Refining an antibody Fv against a bacterial LysR-type protein

The target is a bacterial HTH lysR-type domain-containing protein: MEYKTTAKLVIQACDKDLPGVFGHGCVLLLQGIAREHSLNRAAKSMGMAYSKAWRIVNEAEGQLGCKLIERDGARGSTLTPAGERAIAVYEELQADINNVIATKANDLIASIKE

The starting antibody Fv is: VH: QVQLQESGPGLVKPSETLSLTCTVSGFSVSKASWHWVRQAPGKGLEWLGVINMFGNTRYNTPFTSRLTISVDTSKNQFSLKLSSVTAADTAVYYCARDYLGAFDHWGQGTLVTVSS VL: EIVLTQSPDFQSVTPKEKVTITCRASQSVNKNLHWYQQKPDQSPKLLIKHASTLVSGIPSRFSGSGSGTDFTLTINSLEAEDAATYYCQQSEEWPFTFGQGTKLEIK

Predicted complex (target, then binder):
Amino acid sequence: MEYKTTAKLVIQACDKDLPGVFGHGCVLLLQGIAREHSLNRAAKSMGMAYSKAWRIVNEAEGQLGCKLIERDGARGSTLTPAGERAIAVYEELQADINNVIATKANDLIASIKE
Amino acid sequence: QVQLQESGPGLVKPSETLSLTCTVSGFSVSKASWHWVRQAPGKGLEWLGVINMFGNTRYNTPFTSRLTISVDTSKNQFSLKLSSVTAADTAVYYCARDYLGAFDHWGQGTLVTVSS
Amino acid sequence: EIVLTQSPDFQSVTPKEKVTITCRASQSVNKNLHWYQQKPDQSPKLLIKHASTLVSGIPSRFSGSGSGTDFTLTINSLEAEDAATYYCQQSEEWPFTFGQGTKLEIK
């Protein structure tokens, strides 16, 4: 009866030649870029090496087929419209998944026992 | 139900600052992107700018030096200030909510006239 | 910035007819193109989002199609209440832009 059930969404193109995924780690980096205007500072705030952060964003852009960040002159790095939508889409889907789990998980798991 | 309502002075003198507020009800202003759009009498729709849920703003090119969009989360409002107005700024001003790039909710609009 | 050009600017239409309005973008907007209806003295109303997705509560006689640079709003069997001005809007890149509008009147 007392279970903690969680799930993390991963979005991936059907094209097997594309590396990586679009997942929670990328969403955190994009949110960090929106706040800090720098991928490097976003990565530092997460305790992540810059090269890893770069790869996560590049692979997510490849998976989604669009640019998620752009350089905006003196303003530094900012989100493209697609970058803002990617965060919104991920969070909406993840929230819906969490709601299904919250509604169904305990009763279904309880049925495992006699 | 999400509702947006523009408010502010309907008459502004030339060279002064036009200031409008959009009051949002039924939804947290901190959880979406919010736009201002205007329409001069008998003319089409003109996008002015946006403030996103991170506080970043983008303004249409003709307005970059005159336009400021801001948010007040304590009042669940966002605002527009347009400085140095002329008769060309006479329009109905709308606030709108962004959903994945589409404007799914609009205020009813408020006419602002720039005149002596 | 992306310019959206609608055609026609104005059309007078008989009820029950099929109406087609086009929107052409100066560069690709993928599917990030949305359609609005505005009746006199009213706020715009979202009809179609992302080129072809009908918004909940909008009559099924409205449909949208297209991708890239060429988009179409179709009204199958026009109703009297469809007399309005229609706008397309792109959200592919900053700044967002609107088409100049298409005014439909009833004959």
């Amino acid at each position: 009866m007392e279970y903690k059930t969680t799930a993390k969404l991963v979005i991936q193109a059907c094209d097997k030649d594309l590396p990586g995924v679009f997942g929670h780690g990328c969403v955190l980096l994009l949110q960090g870029i929106a706040r800090e205007h720098s991928l490097n500072r976003a990565a530092k705030s997460m305790g992540m090496a810059y090269s890893k952060a770069w790869r996560i964003v590049n692979e997510a852009e490849g998976q989604l087929g669009c640019k998620l960040i752009e350089r905006d002159g003196a303003r530094g790095s900012t989100l493209t419209p697609a970058g803002e939508r990617a965060i919104a889409v991920y969070e909406e889907l993840q929230a819906d998944i969490n709601n299904v789990i919250a509604t169904k998980a305990n009763d279904l798991i309880a049925s495992i026992k006699e | 139900q999400v509702q947006l309502q523009e408010s502010g002075p309907g008459l502004v003198k030339p060279s002064e600052t036009l200031s409008l507020t959009c009051t949002v009800s039924g939804f947290s202003v901190s959880k979406a992107s919010w736009h201002w759009v205007r329409q001069a009498p008998g003319k089409g729709l003109e996008w002015l700018g946006v403030i996103n849920m991170f506080g970043n703003t983008r303004y249409n090119t003709p307005f970059t030096s005159r336009l400021t969009i801001s948010v007040d989360t304590s009042k669940n409002q966002f605002s527009l200030k347009l400085s140095s107005v002329t008769a060309a700024d006479t329009a109905v001003y709308y606030c709108a909510r962004d959903y994945l790039g589409a404007f799914d909710h609009w205020g009813q609009g408020t006419l602002v006239t720039v005149s002596s | 910035e992306i310019v959206l050009t609608q055609s026609p600017d104005f059309q007078s239409v008989t009820p029950k007819e099929k109406v087609t309005i086009t929107c052409r973008a100066s560069q690709s907007v993928n599917k990030n193109l949305h359609w609005y209806q505005q009746k006199p003295d009213q706020s715009p109303k979202l009809l179609i989002k992302h080129a072809s997705t009908l918004v909940s509560g909008i009559p099924s006689r409205f449909s949208g199609s297209g991708s890239g640079t060429d988009f179409t709003l179709t009204i199958n069997s026009l109703e009297a209440e469809d007399a309005a001005t229609y706008y397309c809007q792109q959200s592919e890149e900053w700044p967002f832009t609107f088409g100049q509008g298409t005014k439909l009147e009833i004959k």

Numbering is sequential along each chain, and antibody residues are marked heavy-chain or light-chain. The target site comprises helical residues A34, P81, E84, R85, I87, A88, V89 and E91, strand residues E70, D72, T78 and L79, and loop residue T80. All structures and outcomes here are computed predictions, untested by experiment.

At the outset, heavy-chain CDR-H2 reaches target A34, E84 and the acidic pair E70 and D72, while CDR-H3 meets target R85, V89 and E92. Light-chain CDR-L3 covers target P81. Each variant is built on the running best, initially the starting design, and compared with it.

The binder bearing heavy-chain F54D/G101T and light-chain N32Q is predicted to fall far short of the running best. Heavy-chain F54 had rested against target Q31, A34, R35 and I87, while the other two residues only grazed target R85. Replacing a packed ring with a charge may be costly, but the variant has no reliable pose to confirm this.

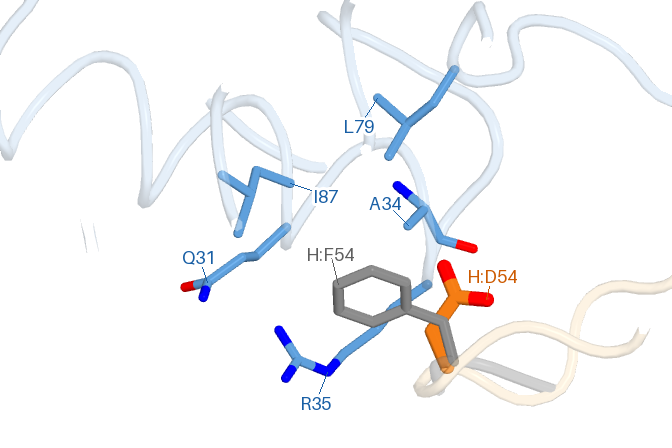
Heavy-chain F54D overlaid on the earlier pose, with the old side chain gray, the new one orange and target Q31, A34, R35 and I87 blue. Dashes in these pictures mark polar contacts in a single prediction; the text follows the consensus of the predictions, so the two can differ.

For binding to the target, heavy-chain N52F/F54Q is predicted to be beneficial. The positions trade roles: 52 goes from hydrogen bonding with target E84 to packing against it, and 54 gives up its packing to hydrogen bond with E84. Heavy-chain N56 shifts its hydrogen bond from target A34 to E84, light-chain W94 gains one to the target L79 backbone, and heavy-chain T57 loses its bond to target R75. Surrounding E84 with a ring and amide donors plausibly explains the gain. This variant becomes the running best.

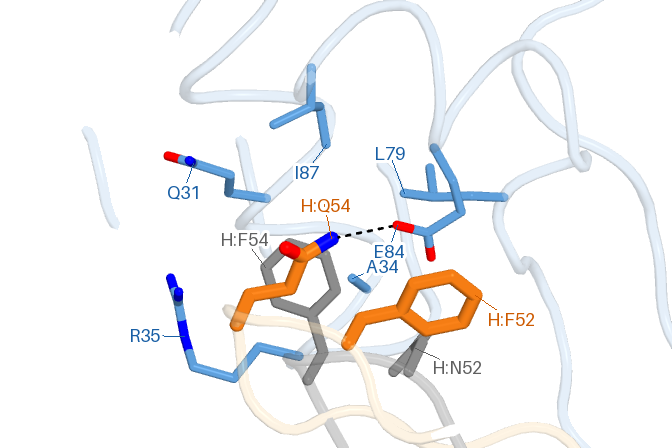
Heavy-chain N52F/F54Q near target A34, L79, E84 and I87.

The heavy-chain F52Y/Y99L/L100N variant looks, in the model, like a far worse binder than the running best. It cannot be placed with confidence. The old residues touched target E84, E92 and the R85/V89 patch, respectively, so the loss has several possible sources.

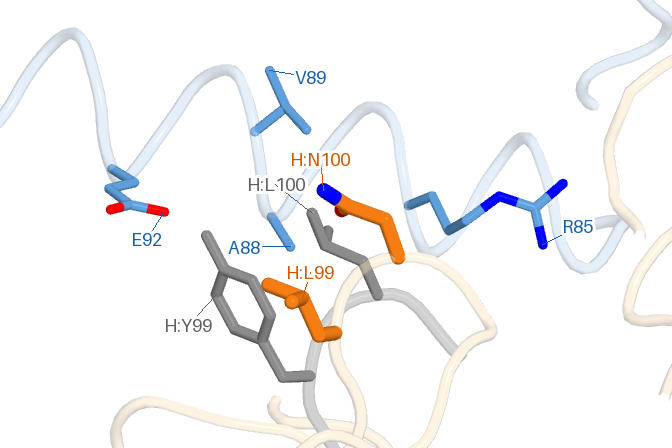
Heavy-chain Y99L/L100N near target R85, A88, V89 and E92.

The light-chain N32F variant's predicted grip on the target is tighter than before. Asparagine only brushed target R85, whereas phenylalanine packs against it. An aromatic ring can lie along arginine's long chain and flat charged end, which may help here. The substitution is carried forward.

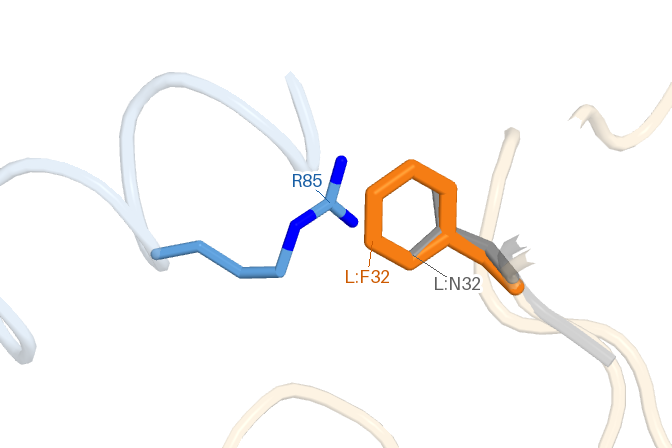
Light-chain N32F beside target R85.

The computed effect of heavy-chain M53K/R58K/Y99K on binding is favorable. Heavy-chain K53 forms a salt bridge with target E91, which methionine hardly reached. Heavy-chain K58 keeps arginine's salt bridges to target E70 and D72 and its hydrogen bond to T78, without the close approach to positively charged target R75. Heavy-chain K99 loses tyrosine's hold on target E92. Better charge matching is a likely reason, though no single substitution can be credited. All three join the running best.

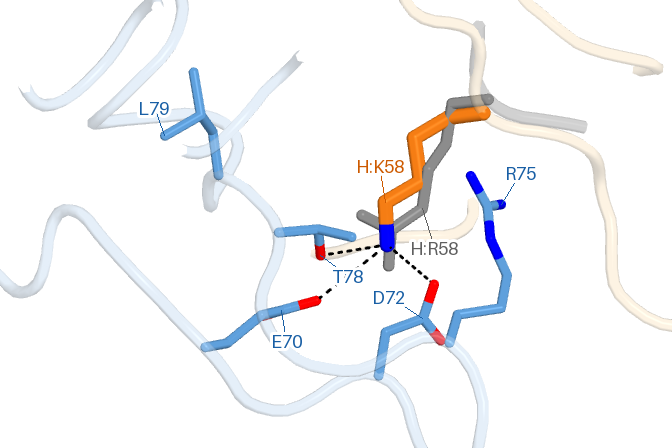
Heavy-chain R58K among target E70, D72, R75 and T78.

For the binder carrying heavy-chain F52L and light-chain F32A/W94Y, predicted association is strongly disfavored relative to the running best. Side chains that covered target E84, R85 and the T80/P81 patch all shrink together, and no dependable pose emerges. Lost packing is a reasonable guess.

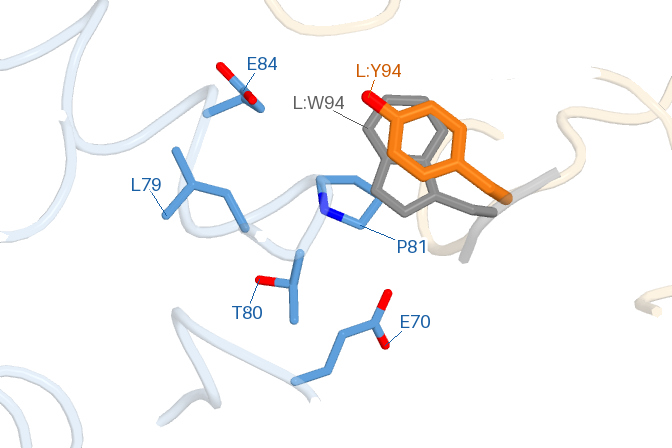
Light-chain W94Y near target L79, T80 and P81.

The binder bearing heavy-chain L100I is predicted to underperform the running best. Leucine spanned target R85 and V89, but isoleucine reaches only R85. A new salt bridge from light-chain E92 to target R85 does not make up the difference. Since the two side chains are isomers, shape appears to matter here.

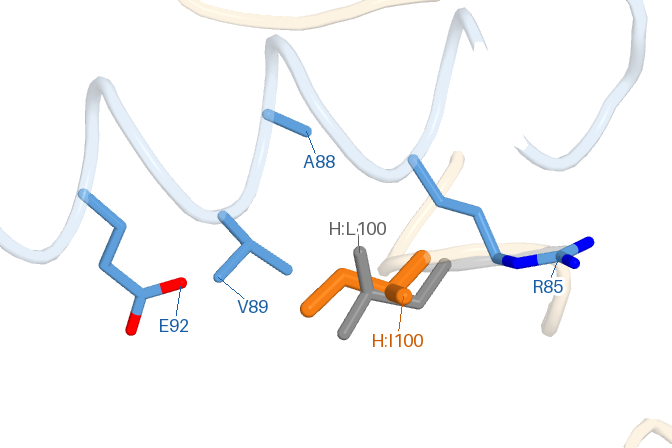
Heavy-chain L100I near target R85, A88 and V89.

For binding to the target, light-chain F32R/S91G/W94F is expected to be highly detrimental. The pose is uncertain, so only chemistry offers clues. Arginine would put a positive charge beside target R85, and phenylalanine lacks the ring NH that tryptophan can offer the target L79 backbone.

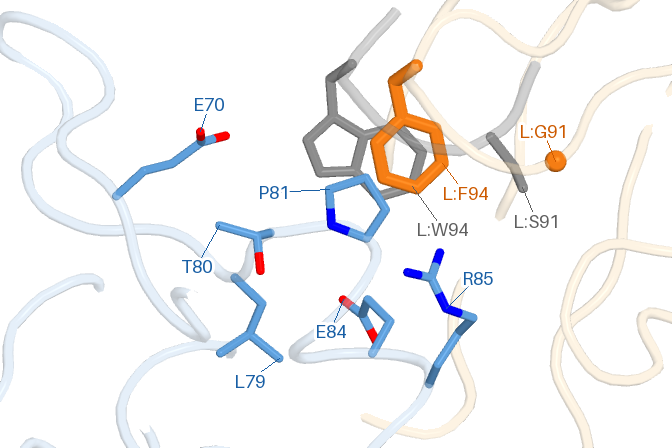
Light-chain S91G/W94F near target L79, P81 and R85.

The variant with heavy-chain N56D and light-chain S91T looks like neither a better nor a worse binder in the prediction. Heavy-chain D56 still rests on target A34 but exchanges a hydrogen bond to target E84 for a close pairing of negative charges. Light-chain T91 keeps the backbone bond to target R85. The contacts do not explain why the repulsion is tolerated. The running best stays unchanged.

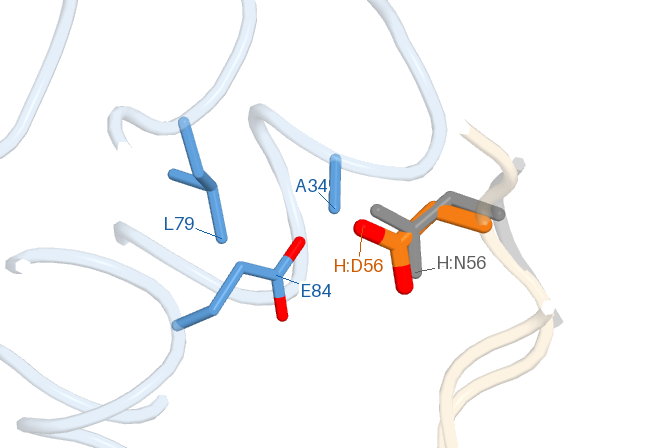
Heavy-chain N56D near target A34, L79 and E84.

With heavy-chain T57L/L100S and light-chain F96E, the modelled grip is much looser than before, and no trustworthy pose is found. Heavy-chain T57 had no stable contact, but heavy-chain L100 covered target R85 and V89, and light-chain F96 covered target P81. Polar replacements probably suit these packing roles poorly.

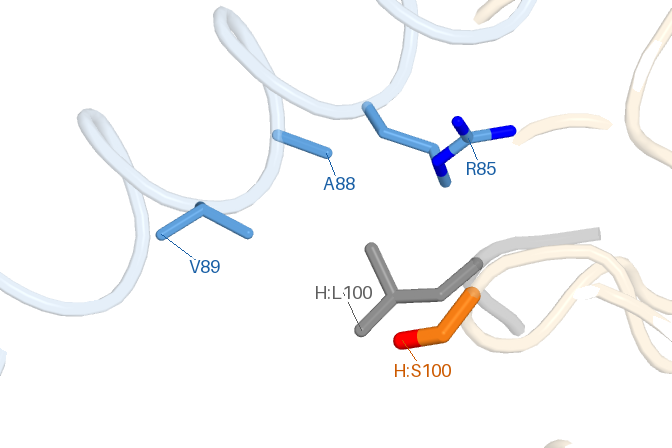
Heavy-chain L100S overlaid on the earlier pose near target R85, A88 and V89.

The predicted effect of heavy-chain Q54Y with light-chain E93F on binding is neutral. Tyrosine retains the hydrogen bond to target E84 and adds packing on Q31, A34, E84 and I87, while light-chain position 93 still only skims target P81. Light-chain E92 gains a salt bridge to target R85, but heavy-chain K58 loses those to target E70 and D72. Gains and losses may cancel, and neither substitution is kept.

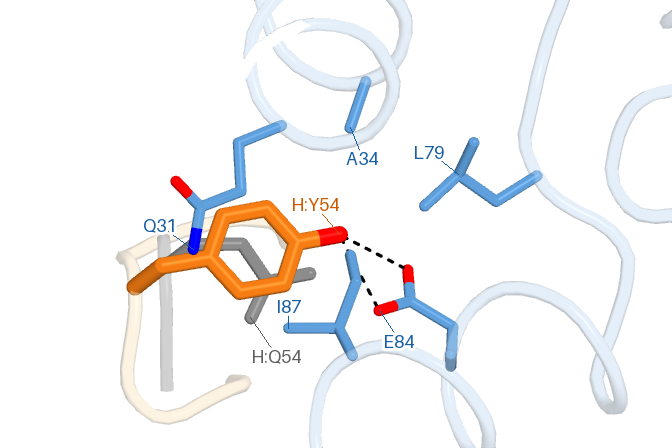
Heavy-chain Q54Y near target Q31, A34, E84 and I87.

For the binder carrying heavy-chain N56G and light-chain W94R, computed association is heavily disfavored. Glycine bonds backbone to backbone with target A34. Arginine keeps contact with target L79 and P81, loses T80 and forms a salt bridge with E84. Meanwhile, heavy-chain positions 54 and 56 stop hydrogen bonding to target E84, and heavy-chain K58 releases target E70 and T78. A new salt bridge apparently cannot repay this wider disruption.

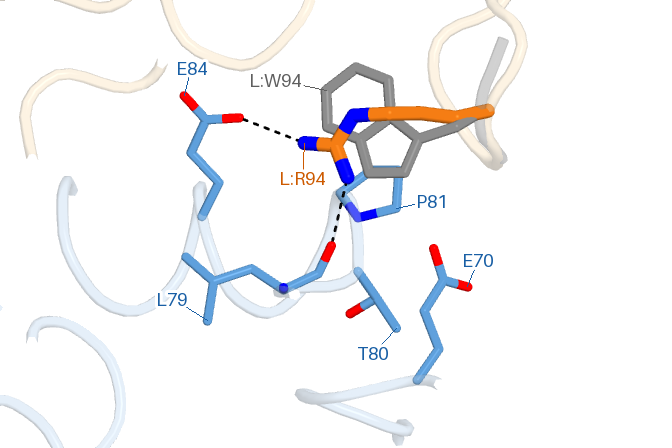
Light-chain W94R near target L79, T80, P81 and E84.

The binder bearing light-chain S91I is predicted to perform like the running best and is not adopted. This position bonds to target R85 through its backbone, which may be why isoleucine, like threonine earlier, is tolerated. Heavy-chain K58 loses its bond to target T78 without evident cost.

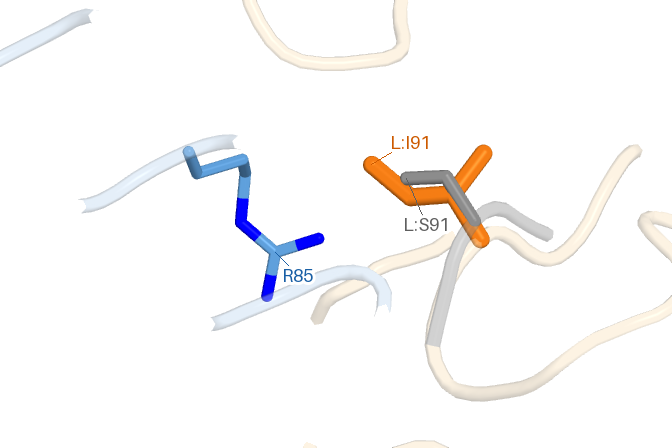
Light-chain S91I beside target R85.

For binding to the target, heavy-chain K58H with light-chain W94K is predicted to be severely detrimental. The model settles on no clear pose. Histidine, shorter and mostly uncharged, would be a poorer partner for target E70 and D72, and lysine lacks the broad ring that covered target T80 and P81.

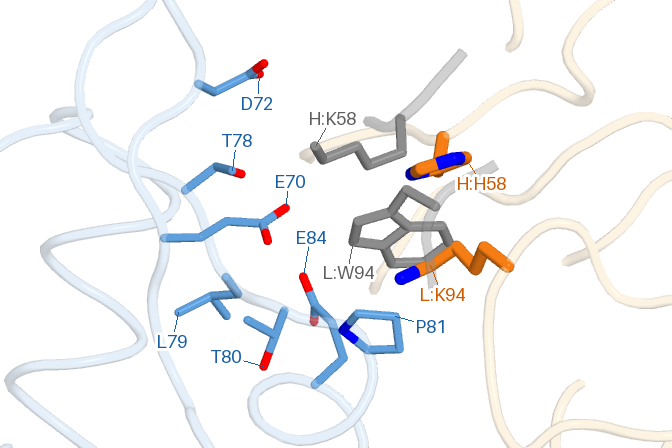
Heavy-chain K58H and light-chain W94K near target E70, D72, T80 and P81.

The light-chain F32P/S91R/W94Y variant looks like a much worse binder in the model. Positions 32 and 91 still contact target R85, but tyrosine keeps only target P81, losing L79 and T80. Heavy-chain L100 slides from target R85 to A88, heavy-chain K58 loses target T78, and heavy-chain K99 pairs with target E92. The missing tryptophan is a suspect, though not the only one.

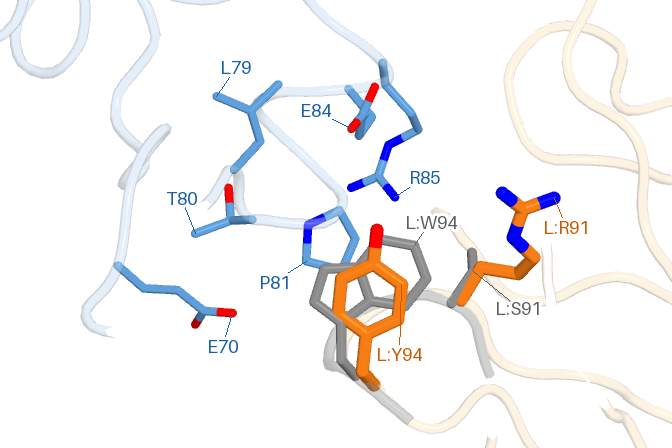
Light-chain S91R/W94Y near target L79, T80, P81 and R85.

With heavy-chain F52L and light-chain W94Y, the expected grip is far looser than before. Leucine still lies against target E84, but tyrosine again loses target L79 and T80. Heavy-chain N56 and K58 also let go of target E84 and E70, respectively, although heavy-chain K99 gains a salt bridge to target E92. The larger rings may help hold neighboring polar contacts in place.

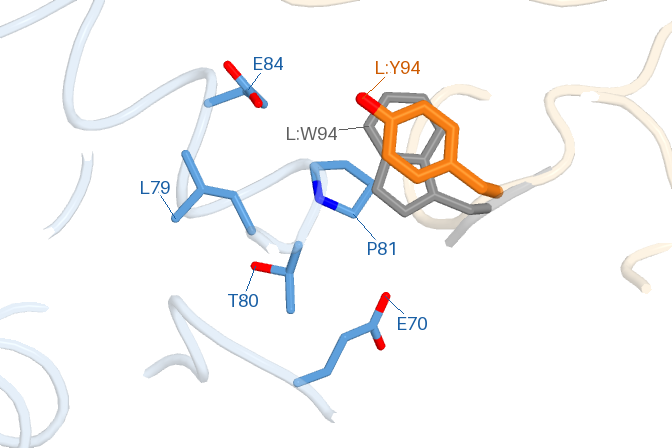
Light-chain W94Y near target E70, L79, T80, P81 and E84.

The modelled effect of heavy-chain F52L with light-chain F96L on binding is strongly detrimental. Heavy-chain L52 maintains packing on target E84, but light-chain L96 scarcely reaches target P81, which phenylalanine covered. Heavy-chain N56 loses target A34 and E84, and heavy-chain K58 loses target E70. Trimming rings thus seems costly even with light-chain W94 intact.

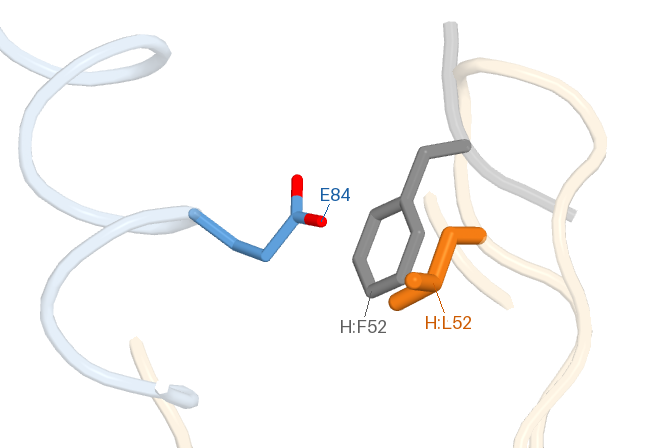
Heavy-chain F52L beside target E84.

For the binder carrying light-chain F32N, predicted association is on par with the running best. This reversion reduces packing on target R85 to a glancing touch. The contacts do not explain why phenylalanine helped earlier yet seems dispensable now, so its benefit may depend on the other substitutions. Light-chain F32 stays.

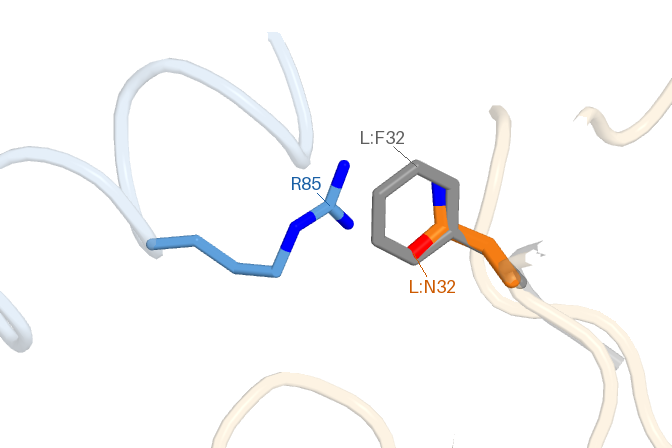
Light-chain F32N beside target R85.

The best design overall carries heavy-chain N52F/M53K/F54Q/R58K/Y99K and light-chain N32F. It has a confidently modelled interface and is predicted to bind far better than the start: VH: QVQLQESGPGLVKPSETLSLTCTVSGFSVSKASWHWVRQAPGKGLEWLGVIFKQGNTKYNTPFTSRLTISVDTSKNQFSLKLSSVTAADTAVYYCARDKLGAFDHWGQGTLVTVSS VL: EIVLTQSPDFQSVTPKEKVTITCRASQSVNKFLHWYQQKPDQSPKLLIKHASTLVSGIPSRFSGSGSGTDFTLTINSLEAEDAATYYCQQSEEWPFTFGQGTKLEIK

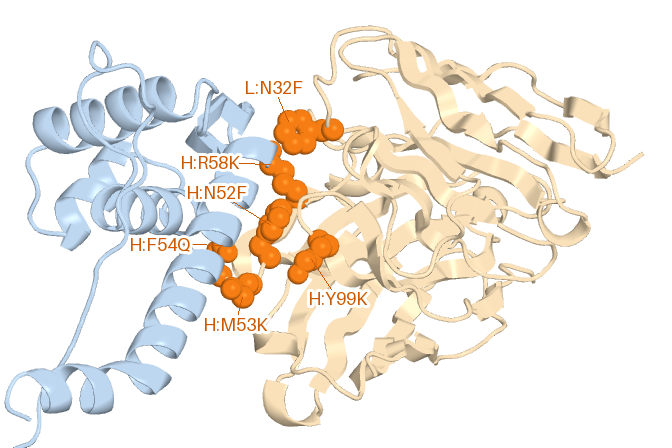
The final complex, with the target pale blue, the binder pale orange and side chains that differ from the start as orange spheres.

Against this target, the predictions favor aromatic packing around target P81 and E84: tryptophan at light-chain 94, which also bonds to the target L79 backbone, and phenylalanine at light-chain 96 and heavy-chain 52. Every variant replacing one of these rings fares far worse, although each also carries other substitutions. Leucine at heavy-chain 100 is preferred for spanning target R85 and V89.

Around that core, the predictions favor lysines at heavy-chain 53 and 58, facing target E91 and the E70/D72 pair, and a hydrogen bond donor at heavy-chain 54 for target E84. There is more freedom at heavy-chain 56 (asparagine or aspartate), light-chain 91 (serine, threonine or isoleucine) and light-chain 32 (phenylalanine or, in the final background, asparagine). The predictions argue against shrinking the core rings, replacing packing residues with polar or charged ones, and accepting a new salt bridge at the expense of established packing.